# Minibinder designs against TusB

The target was the sulfurtransferase complex subunit TusB from Motiliproteus.

Target sequence: MVLHTVNSSPTQSRCLEDCLQLIRPPAVLLLIEDGVYGATTAHQALLDQLPDEISCTVLQPDVDARGLRPLLSERFDLVDDNGFVELTMKCDRVQSWY

Starting binder sequence: GKGKSVTFDPKVKNKKGRSFKDEMEEVFKKFEKFDKNKNDEGADELIELIKKLIAELREDAKKAKDPEERRQFKEMIRVFERLLRRVRREFRQ

Computed backbone of the complex, before any changes:
């Protein structure tokens, strides 16, 4: 299982778009830092490209720091920093997009 | 723009024979304790542990001859630096 992390917004870089073209099950997508903007409904067209089998997560402290809770797509589950650490330990590989 | 990615294997061992996974498990236990109790002593212990791990990884990155190995250590550092910033922000208030 591969953990994919994305730390830049869709307006800052193509990282999320490129990740979505390469991500394959079994995998987890985790949006962190400015990448959390990609979990908002403003970017739903990119999110529609995701295979249903991919677990989509977004880092809660980064969402809260940006005030994005009411804007999040239902596709994403919030995880805290413990969840981030746990995902990193459980996955066989981490692929960081930045 | 940058659409590139860097990968690392959490099971890669540092020069002391401990993996990133082992170090993360130690951090995870202290972080869980910090979240439950939110006390100054727990925060200080967590800050000290993370700072020590970052310093060790920076030395390992300097010694690494393989660019891929060096890159893996740098990614591990980024994860720990992120956790350190969060703990400091909450403690320093």
């Amino acid at each position: 299982m591969v953990l994919h992390t994305v730390n830049s917004s869709p307006t800052q870089s193509r990282c999320l778009e490129d990740c979505l073209q390469l991500i394959r099950p079994p995998a987890v997508l985790l949006l962190i830092e400015d990448g959390v903007y990609g979990a908002t409904t403003a970017h739903q067209a990119l999110l529609d490209q995701l295979p249903d089998e991919i677990s989509c997560t977004v880092l809660q402290p980064d969402v809260d720091a940006r005030g994005l809770r009411p804007l999040l797509s239902e596709r994403f589950d919030l995880v805290d920093d413990n969840g981030f650490v746990e995902l990193t330990m459980k996955c066989d590989r981490v692929q960081s997009w930045y | 723009g940058k659409g590139k990615s860097v990968t690392f294997d959490p099971k890669v061992k540092n020069k002391k024979g401990r993996s990133f996974k082992d170090e993360m498990e130690e951090v995870f236990k202290k972080f869980e304790k910090f979240d439950k109790n939110k006390n100054d002593e727990g925060a200080d212990e967590l800050i000290e542990l993370i700072k020590k791990l970052i310093a060790e990884l920076r030395e390992d990155a300097k010694k690494a001859k393989d660019p891929e190995e060096r890159r893996q250590f740098k990614e591990m550092i980024r994860v720990f630096e992120r956790l350190l910033r969060r703990v400091r922000r909450e403690f320093r208030q």

All structures and binding effects described here were predicted by computation, and none was measured in a laboratory.

## Design 1: Phe8Tyr and Glu25Tyr

The variant with Phe8Tyr and Glu25Tyr behaved in the predictions much like the starting binder. The mutations put tyrosines in the binder's strand and first helix. Neither sequence could be placed reliably on the target, so there were no contacts to compare, and the starting binder was kept.

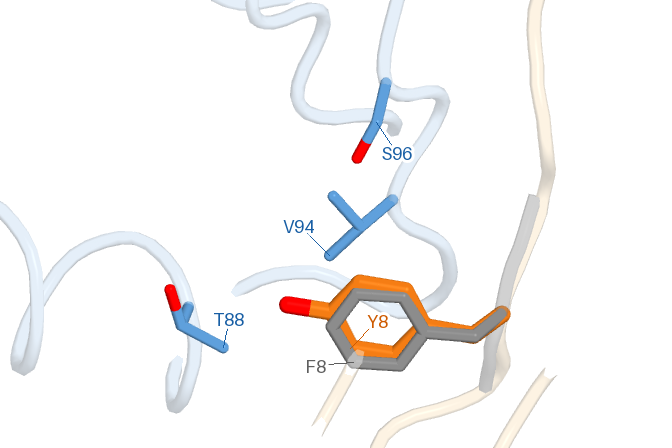
Phe8Tyr near target Thr88, Val94 and Ser96, with the old side chain in gray, the new one in orange and target residues in blue. The close-ups each come from a single predicted structure, whose polar contacts are dashed; a bond that most other predictions lack is treated as absent in the text.

## Design 2: Ser5Arg

Ser5Arg seemed not to matter for predicted binding. A long, positively charged side chain replaced a small polar one on the binder's strand, but the binding mode remained undefined. The mutation was not carried forward.

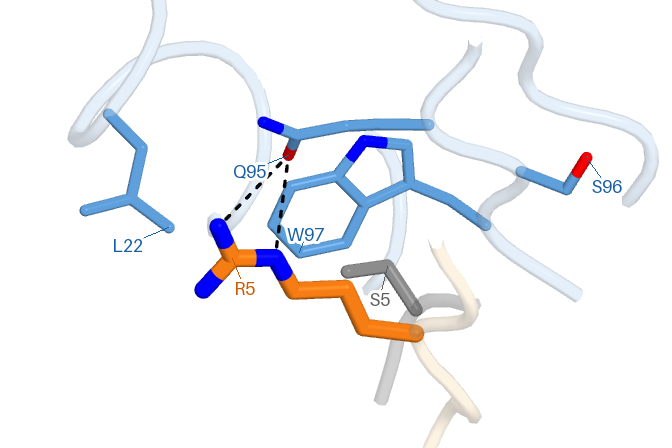
Ser5Arg with target Leu22, Gln95, Ser96 and Trp97.

## Design 3: Pro10Thr and Lys21Leu

Pro10Thr with Lys21Leu greatly improved predicted affinity, and the binder now took up a well-defined position. Thr10, in the loop after the binder's strand, hydrogen-bonded to the backbone of target Cys91 and Asp92, including a main-chain bond with Asp92, and rested against Asp92 and Arg93. Leu21, in the first helix, lay against target Met89.

Threonine offers a backbone NH and a hydroxyl that proline lacks, and leucine is a more natural partner for methionine than charged lysine. Either could have helped, but they were not tested separately. This became the best design so far.

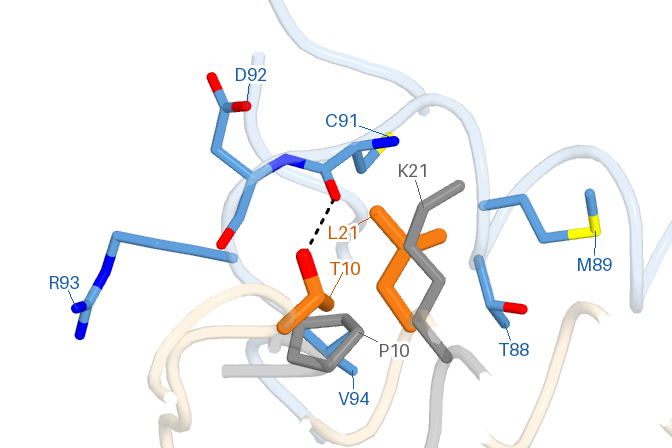
Pro10Thr and Lys21Leu with target Thr88, Met89, Cys91, Asp92, Arg93 and Val94.

## Design 4: Phe8Ile, Glu25Asp and Val79Ser

With Phe8Ile, Glu25Asp and Val79Ser, predicted binding worsened sharply, and the binder no longer had a dependable position. In the best design so far, Phe8 had lain against target Val94 and bonded to its backbone, Glu25 had grazed target Met89, and Val79 in the third helix had met target Phe84. Shrinking one hydrophobic side chain and making another polar plausibly undermined the interface, though no single mutation could be blamed. All were discarded.

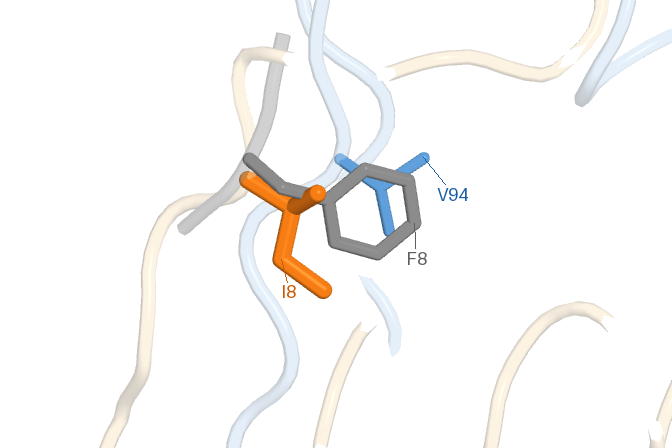
Phe8Ile beside target Val94.

## Design 5: Phe8Tyr, Asp9Pro and Met24Glu

Phe8Tyr, Asp9Pro and Met24Glu, compared with the best design so far, were predicted to reduce affinity severely. No reliable complex emerged. Binder Met24 had covered target Val85 and Met89, a nonpolar patch ill suited to glutamate's charge. Asp9 had only brushed target Asp92 and Arg93, but proline could have distorted the strand next to position 8, whose ring against target Val94 also gained a hydroxyl. These possible causes could not be separated, and the variant was dropped.

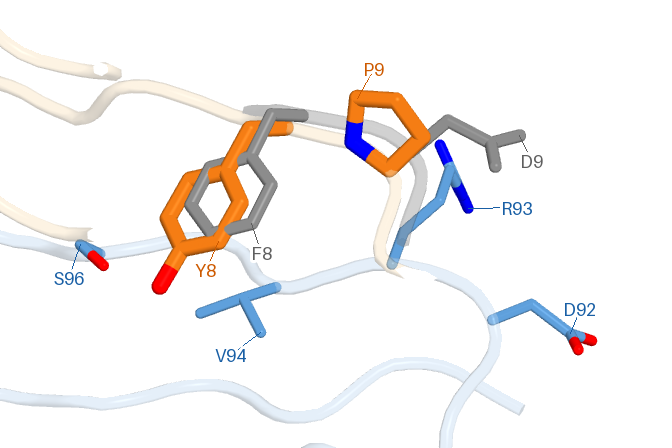
Phe8Tyr and Asp9Pro with target Asp92, Arg93, Val94 and Ser96.

## Design 6: Leu21Pro and Arg86Ile

Leu21Pro and Arg86Ile made the binder bind worse in the prediction. Pro21 lost leucine's contact with target Met89 and may have strained the first helix. In the third helix, Arg86 had lain along target Leu59 and Asp81 and formed salt bridges with Asp62 and Asp81. Ile86 touched target Asp81 and Asn82 but had no charge to offer this acidic area. Binder Glu75 also lost its hydrogen bond to target Ser96. Either mutation could have explained the decline, and neither was kept.

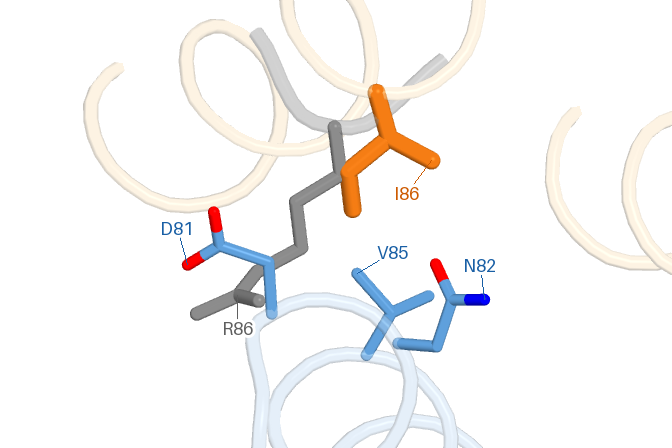
Arg86Ile with target Asp81, Asn82 and Val85, the old binder superimposed on the new pose.

## Design 7: Ser5Tyr and Arg78Tyr

The Ser5Tyr and Arg78Tyr variant was modelled as roughly equivalent to the best design so far. Tyr5 stayed against target Gln95 and Trp97 but gave up serine's hydrogen bond to Gln95. Position 78, in the third helix, traded its contact with target Tyr98 for Ile32 and Phe84, and added a hydrogen bond to Glu33. Nearby, binder Arg82 switched its salt bridge from target Glu33 to Asp62. Gains and losses apparently balanced, and the variant was not adopted.

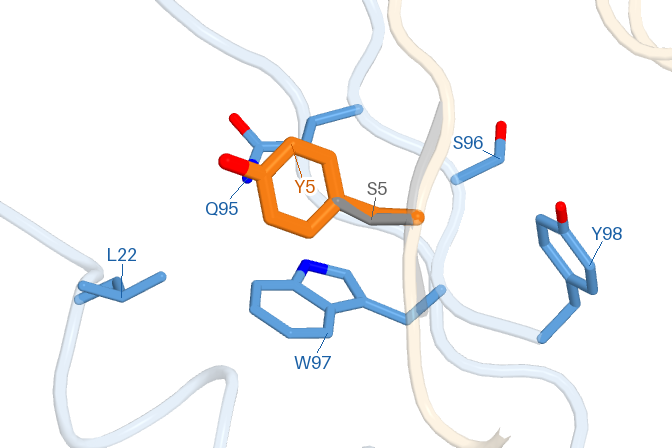
Ser5Tyr with target Leu22, Gln95, Ser96, Trp97 and Tyr98.

## Design 8: Phe8Lys

Phe8Lys appeared to hurt predicted binding badly, leaving the binder without a settled position. Lysine could in principle have made the same backbone hydrogen bond to target Val94, so the loss pointed to the side chain. A flexible, charged residue was probably a poor substitute for the hydrophobic ring against that valine. This lone mutation showed the importance of position 8, which the earlier combinations had only suggested. Phe8 was retained.

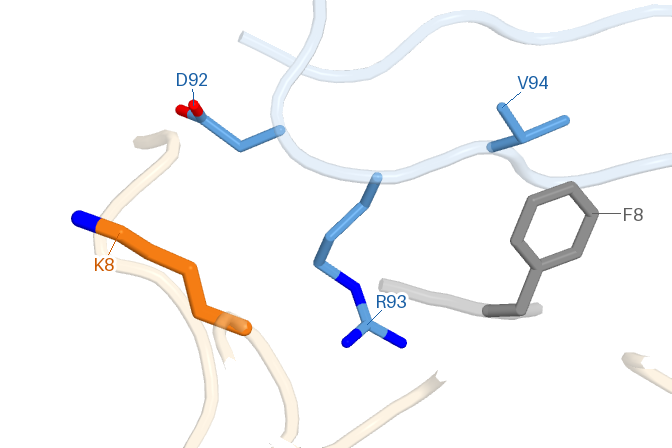
Phe8Lys with target Asp92, Arg93 and Val94, the variant superimposed on the earlier design's pose.

## Design 9: Glu90Tyr

Glu90Tyr left predicted affinity essentially as it was. Glu90, late in the binder's third helix, had sat near the like charge of target Asp81. Tyrosine removed that pairing but made only glancing contact with Asp81, while binder Phe28 gained a contact with target Asn82. The repulsion had perhaps cost little at this edge of the interface. The mutation was not kept.

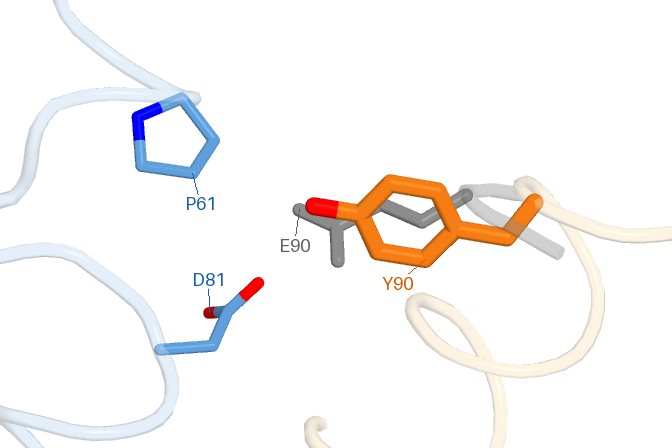
Glu90Tyr near target Pro61 and Asp81.

## Design 10: Val6Ser, Phe8Tyr and Met24Trp

For Val6Ser, Phe8Tyr and Met24Trp, the predicted verdict was much worse binding, with no trustworthy placement on the target. Binder Val6 had bonded to the backbone of target Ser96 and leaned on Tyr98, and serine offered less hydrophobic surface and a weaker preference for strands. Tyr8 added polarity by target Val94, while Trp24 may have been too bulky for methionine's place against target Val85 and Met89. The individual effects remained unresolved, and all were set aside.

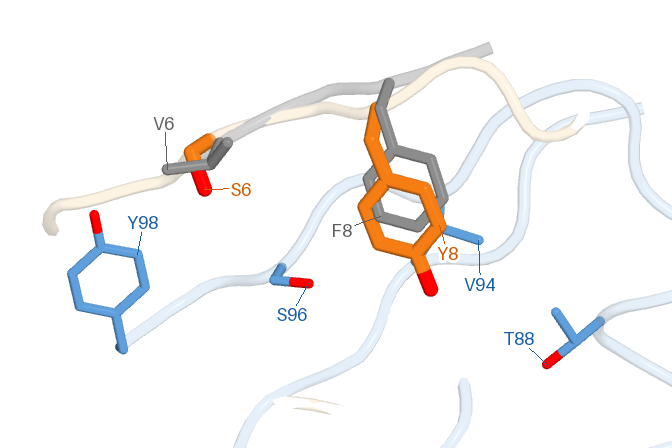
Val6Ser and Phe8Tyr with target Thr88, Val94, Ser96 and Tyr98.

## Design 11: Arg88Ile

Arg88Ile was predicted to enhance affinity over the best design so far. Neither side chain at this third-helix position made lasting contact with the target, so the effect was presumably indirect. Binder Thr7 now hydrogen-bonded to target Arg93 and touched Gln95, and binder Phe20 met target Thr88. Meanwhile, binder Leu83 lost target Phe84, and binder Arg86 lost its salt bridge to target Asp62. These shifts did not clearly explain the gain. Ile88 was carried forward in the new best design so far.

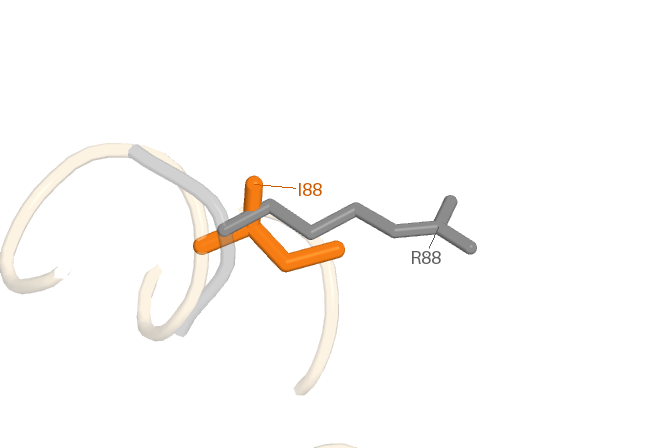
Arg88Ile, with no target residue near enough to be drawn.

## Design 12: Gly3Pro, Phe31Leu and Val87Ala

Gly3Pro, Phe31Leu and Val87Ala together gave a weaker predicted binder. Phe31, in the first helix, had spanned target Asp81, Asn82 and Val85, whereas the smaller leucine only just reached Asn82. Pro3, in the loop before the strand, kept a faint contact with target Asp18 but lost the one with Trp97. Position 87 had no persistent target contact in either form. The lost aromatic coverage was a plausible cause, though it was not isolated, and the variant was discarded.

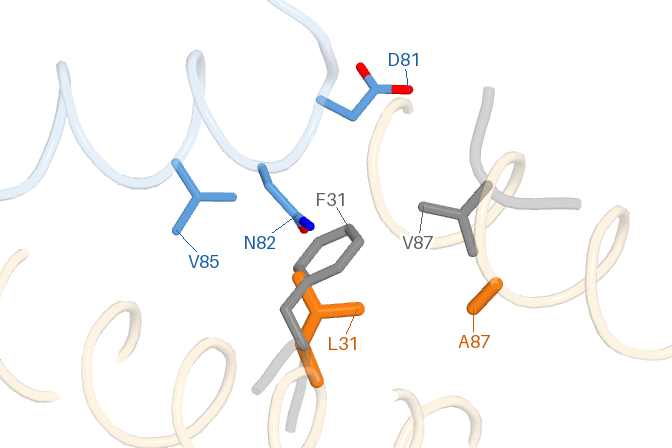
Phe31Leu and Val87Ala with target Asp81, Asn82 and Val85.

## Design 13: Lys4His

The Lys4His variant was computed to bind about as well as the best design so far. Both residues, at the start of the binder's strand, made a backbone hydrogen bond with target Tyr98. Histidine also nestled against that tyrosine, to no evident benefit, suggesting that the main chain did most of the work here. The best design so far was unchanged.

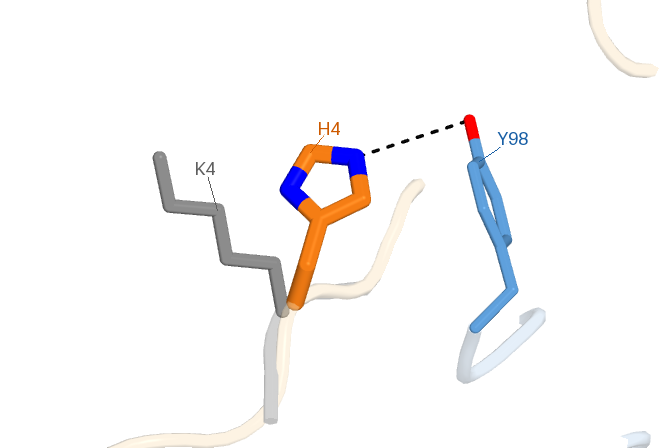
Lys4His beside target Tyr98.

## Design 14: Glu75Asp

Glu75Asp seemed very harmful to predicted binding, and the complex could no longer be modelled with confidence. Glu75 had reached from the binder's third helix to hydrogen-bond with target Ser96 and Tyr98. Aspartate has the same charge but is one methylene shorter, so it probably could not span the gap. Its weaker preference for helices may also have counted. Glu75 stayed.

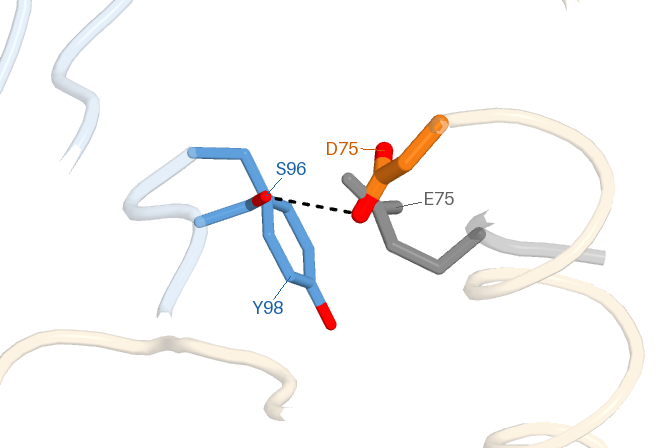
Glu75Asp with target Ser96 and Tyr98.

## Design 15: Asp9Pro and Phe31Leu

Asp9Pro with Phe31Leu weakened predicted affinity. In the best design so far, binder Asp9 formed a salt bridge with target Arg93, while proline merely skimmed Asp92 and Arg93. Leu31 again lost target Asp81 and Val85, keeping only Asn82. Binder Asp35 gained a hydrogen bond to target Asn82, but binder Thr7 lost its bond to target Arg93. The repeated decline with Leu31 argued for the larger ring, although the missing salt bridge could also have mattered. Neither mutation was kept.

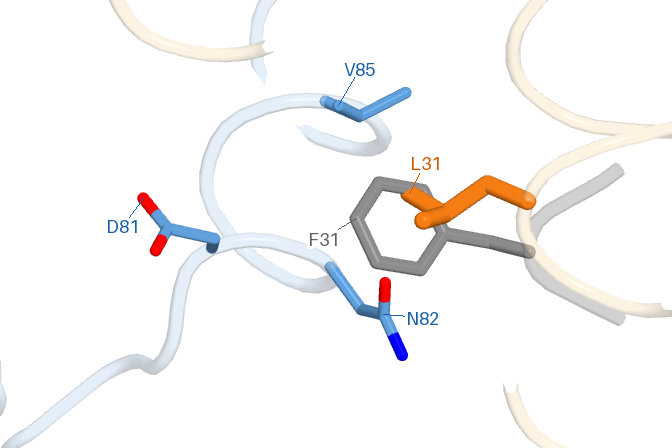
Phe31Leu with target Asp81, Asn82 and Val85.

## Design 16: Thr10Tyr, Arg78Tyr and Glu90Arg

With Thr10Tyr, Arg78Tyr and Glu90Arg, predicted binding fell steeply, and the binder shifted on the target. Tyr10 kept the main-chain bond to target Asp92 and spread across Thr88 and Cys91 through Val94, but lost threonine's other hydrogen bonding to the target backbone. Tyr78 again moved from target Tyr98 to Ile32 and Phe84. Arg90 found no regular partner, despite its charge being opposite to that of target Asp81.

Since Tyr78 had been tolerated in Design 7, the bulky Tyr10 was a reasonable but unproven suspect. Its broader contact did not rescue the variant, which was dropped.

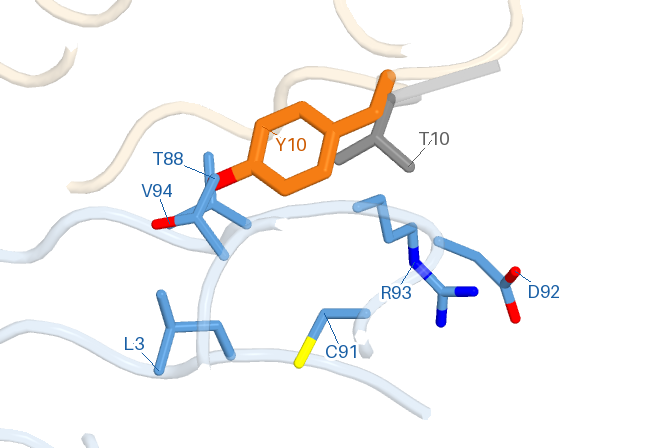
Thr10Tyr with target Leu3, Thr88, Cys91, Asp92, Arg93 and Val94.

## Design 17: Lys4His, Phe28Ser and Leu53His

Lys4His, Phe28Ser and Leu53His were predicted to raise affinity above that of the best design so far. His4 preserved the backbone bond to target Tyr98. In the first helix, Phe28 had contacted target Val85, Glu86 and Met89, whereas Ser28 touched only Met89. Position 53, in the second helix, did not engage the target before or after.

Lys4His alone had been neutral, so the gain likely came from the other mutations or from the combination. The contacts did not explain it. This became the best design so far.

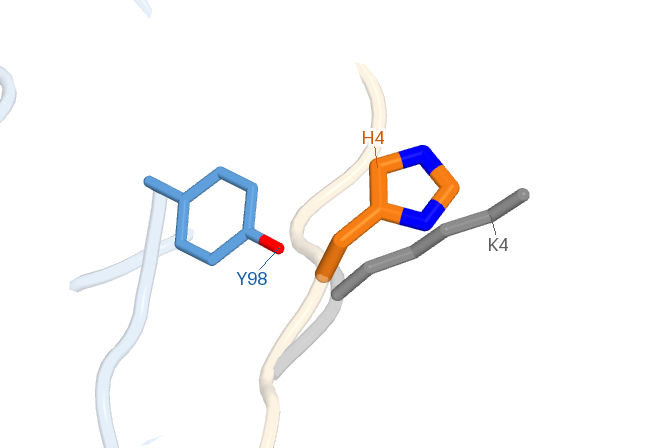
Lys4His next to target Tyr98.

## Design 18: Lys2Asn and Glu25Lys

Lys2Asn and Glu25Lys made little difference to predicted binding. Near the binder's N-terminus, Asn2 picked up a marginal contact with target Asp18. Lys25 lay against target Met89 as glutamate had, and binder Met24 regained contact with Met89. The tolerated charge reversal suggested that position 25 met the methionine through the nonpolar stem of its side chain. Neither mutation was adopted.

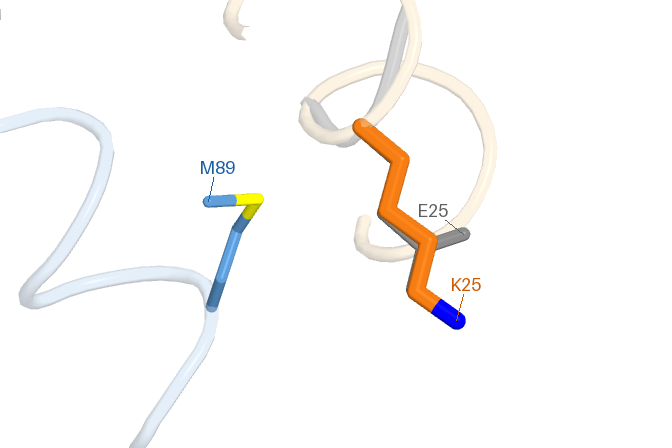
Glu25Lys beside target Met89.

## Final design

Design 17 was the best overall, with a confidently modelled interface and far better predicted binding than the start. It carried Lys4His, Pro10Thr, Lys21Leu, Phe28Ser, Leu53His and Arg88Ile.

Final binder sequence: GKGHSVTFDTKVKNKKGRSFLDEMEEVSKKFEKFDKNKNDEGADELIELIKKHIAELREDAKKAKDPEERRQFKEMIRVFERLLRRVIREFRQ

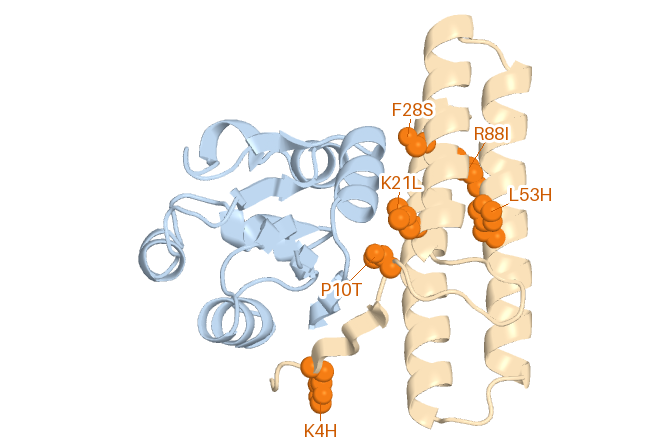
The whole final complex, with the target in pale blue, the binder in pale orange and side chains that differ from the start as orange spheres.

## What the predictions favored for TusB

The predictions favored a binder strand running antiparallel to the target's C-terminal strand, with binder His4, Val6, Phe8 and Thr10 bonded through the backbone to target Tyr98, Ser96, Val94 and Asp92, respectively. Position 8 called for a hydrophobic side chain, and only phenylalanine there appeared in a well-defined complex. Position 10 did best with small, hydrogen-bonding threonine.

The target helix bearing Phe84, Val85, Thr88 and Met89 was matched by nonpolar binder residues: Phe20, Leu21, Met24, Val27, Phe31, Val79 and Leu83. The evidence for Leu21, Met24, Phe31 and Val79 came from combined mutations. More bulk was not always better, as the best design had serine at position 28.

On the binder's third helix, position 75 needed the length of glutamate, apparently to reach target Ser96. Binder Arg82 and Arg85 paired with target Glu33, and binder Arg86 with target Asp81. Away from the interface, isoleucine was preferred to arginine at binder position 88.

The clearest changes to avoid were lysine at binder position 8 and aspartate at 75. Proline at 9, 10 or 21, tyrosine at 10, leucine at 31, isoleucine at 86, and polar or oversized replacements in the nonpolar patch all appeared in poorer designs, though never in isolation. Binder positions 2, 4, 5, 25, 78 and 90 each accepted a substitution with little change in predicted binding.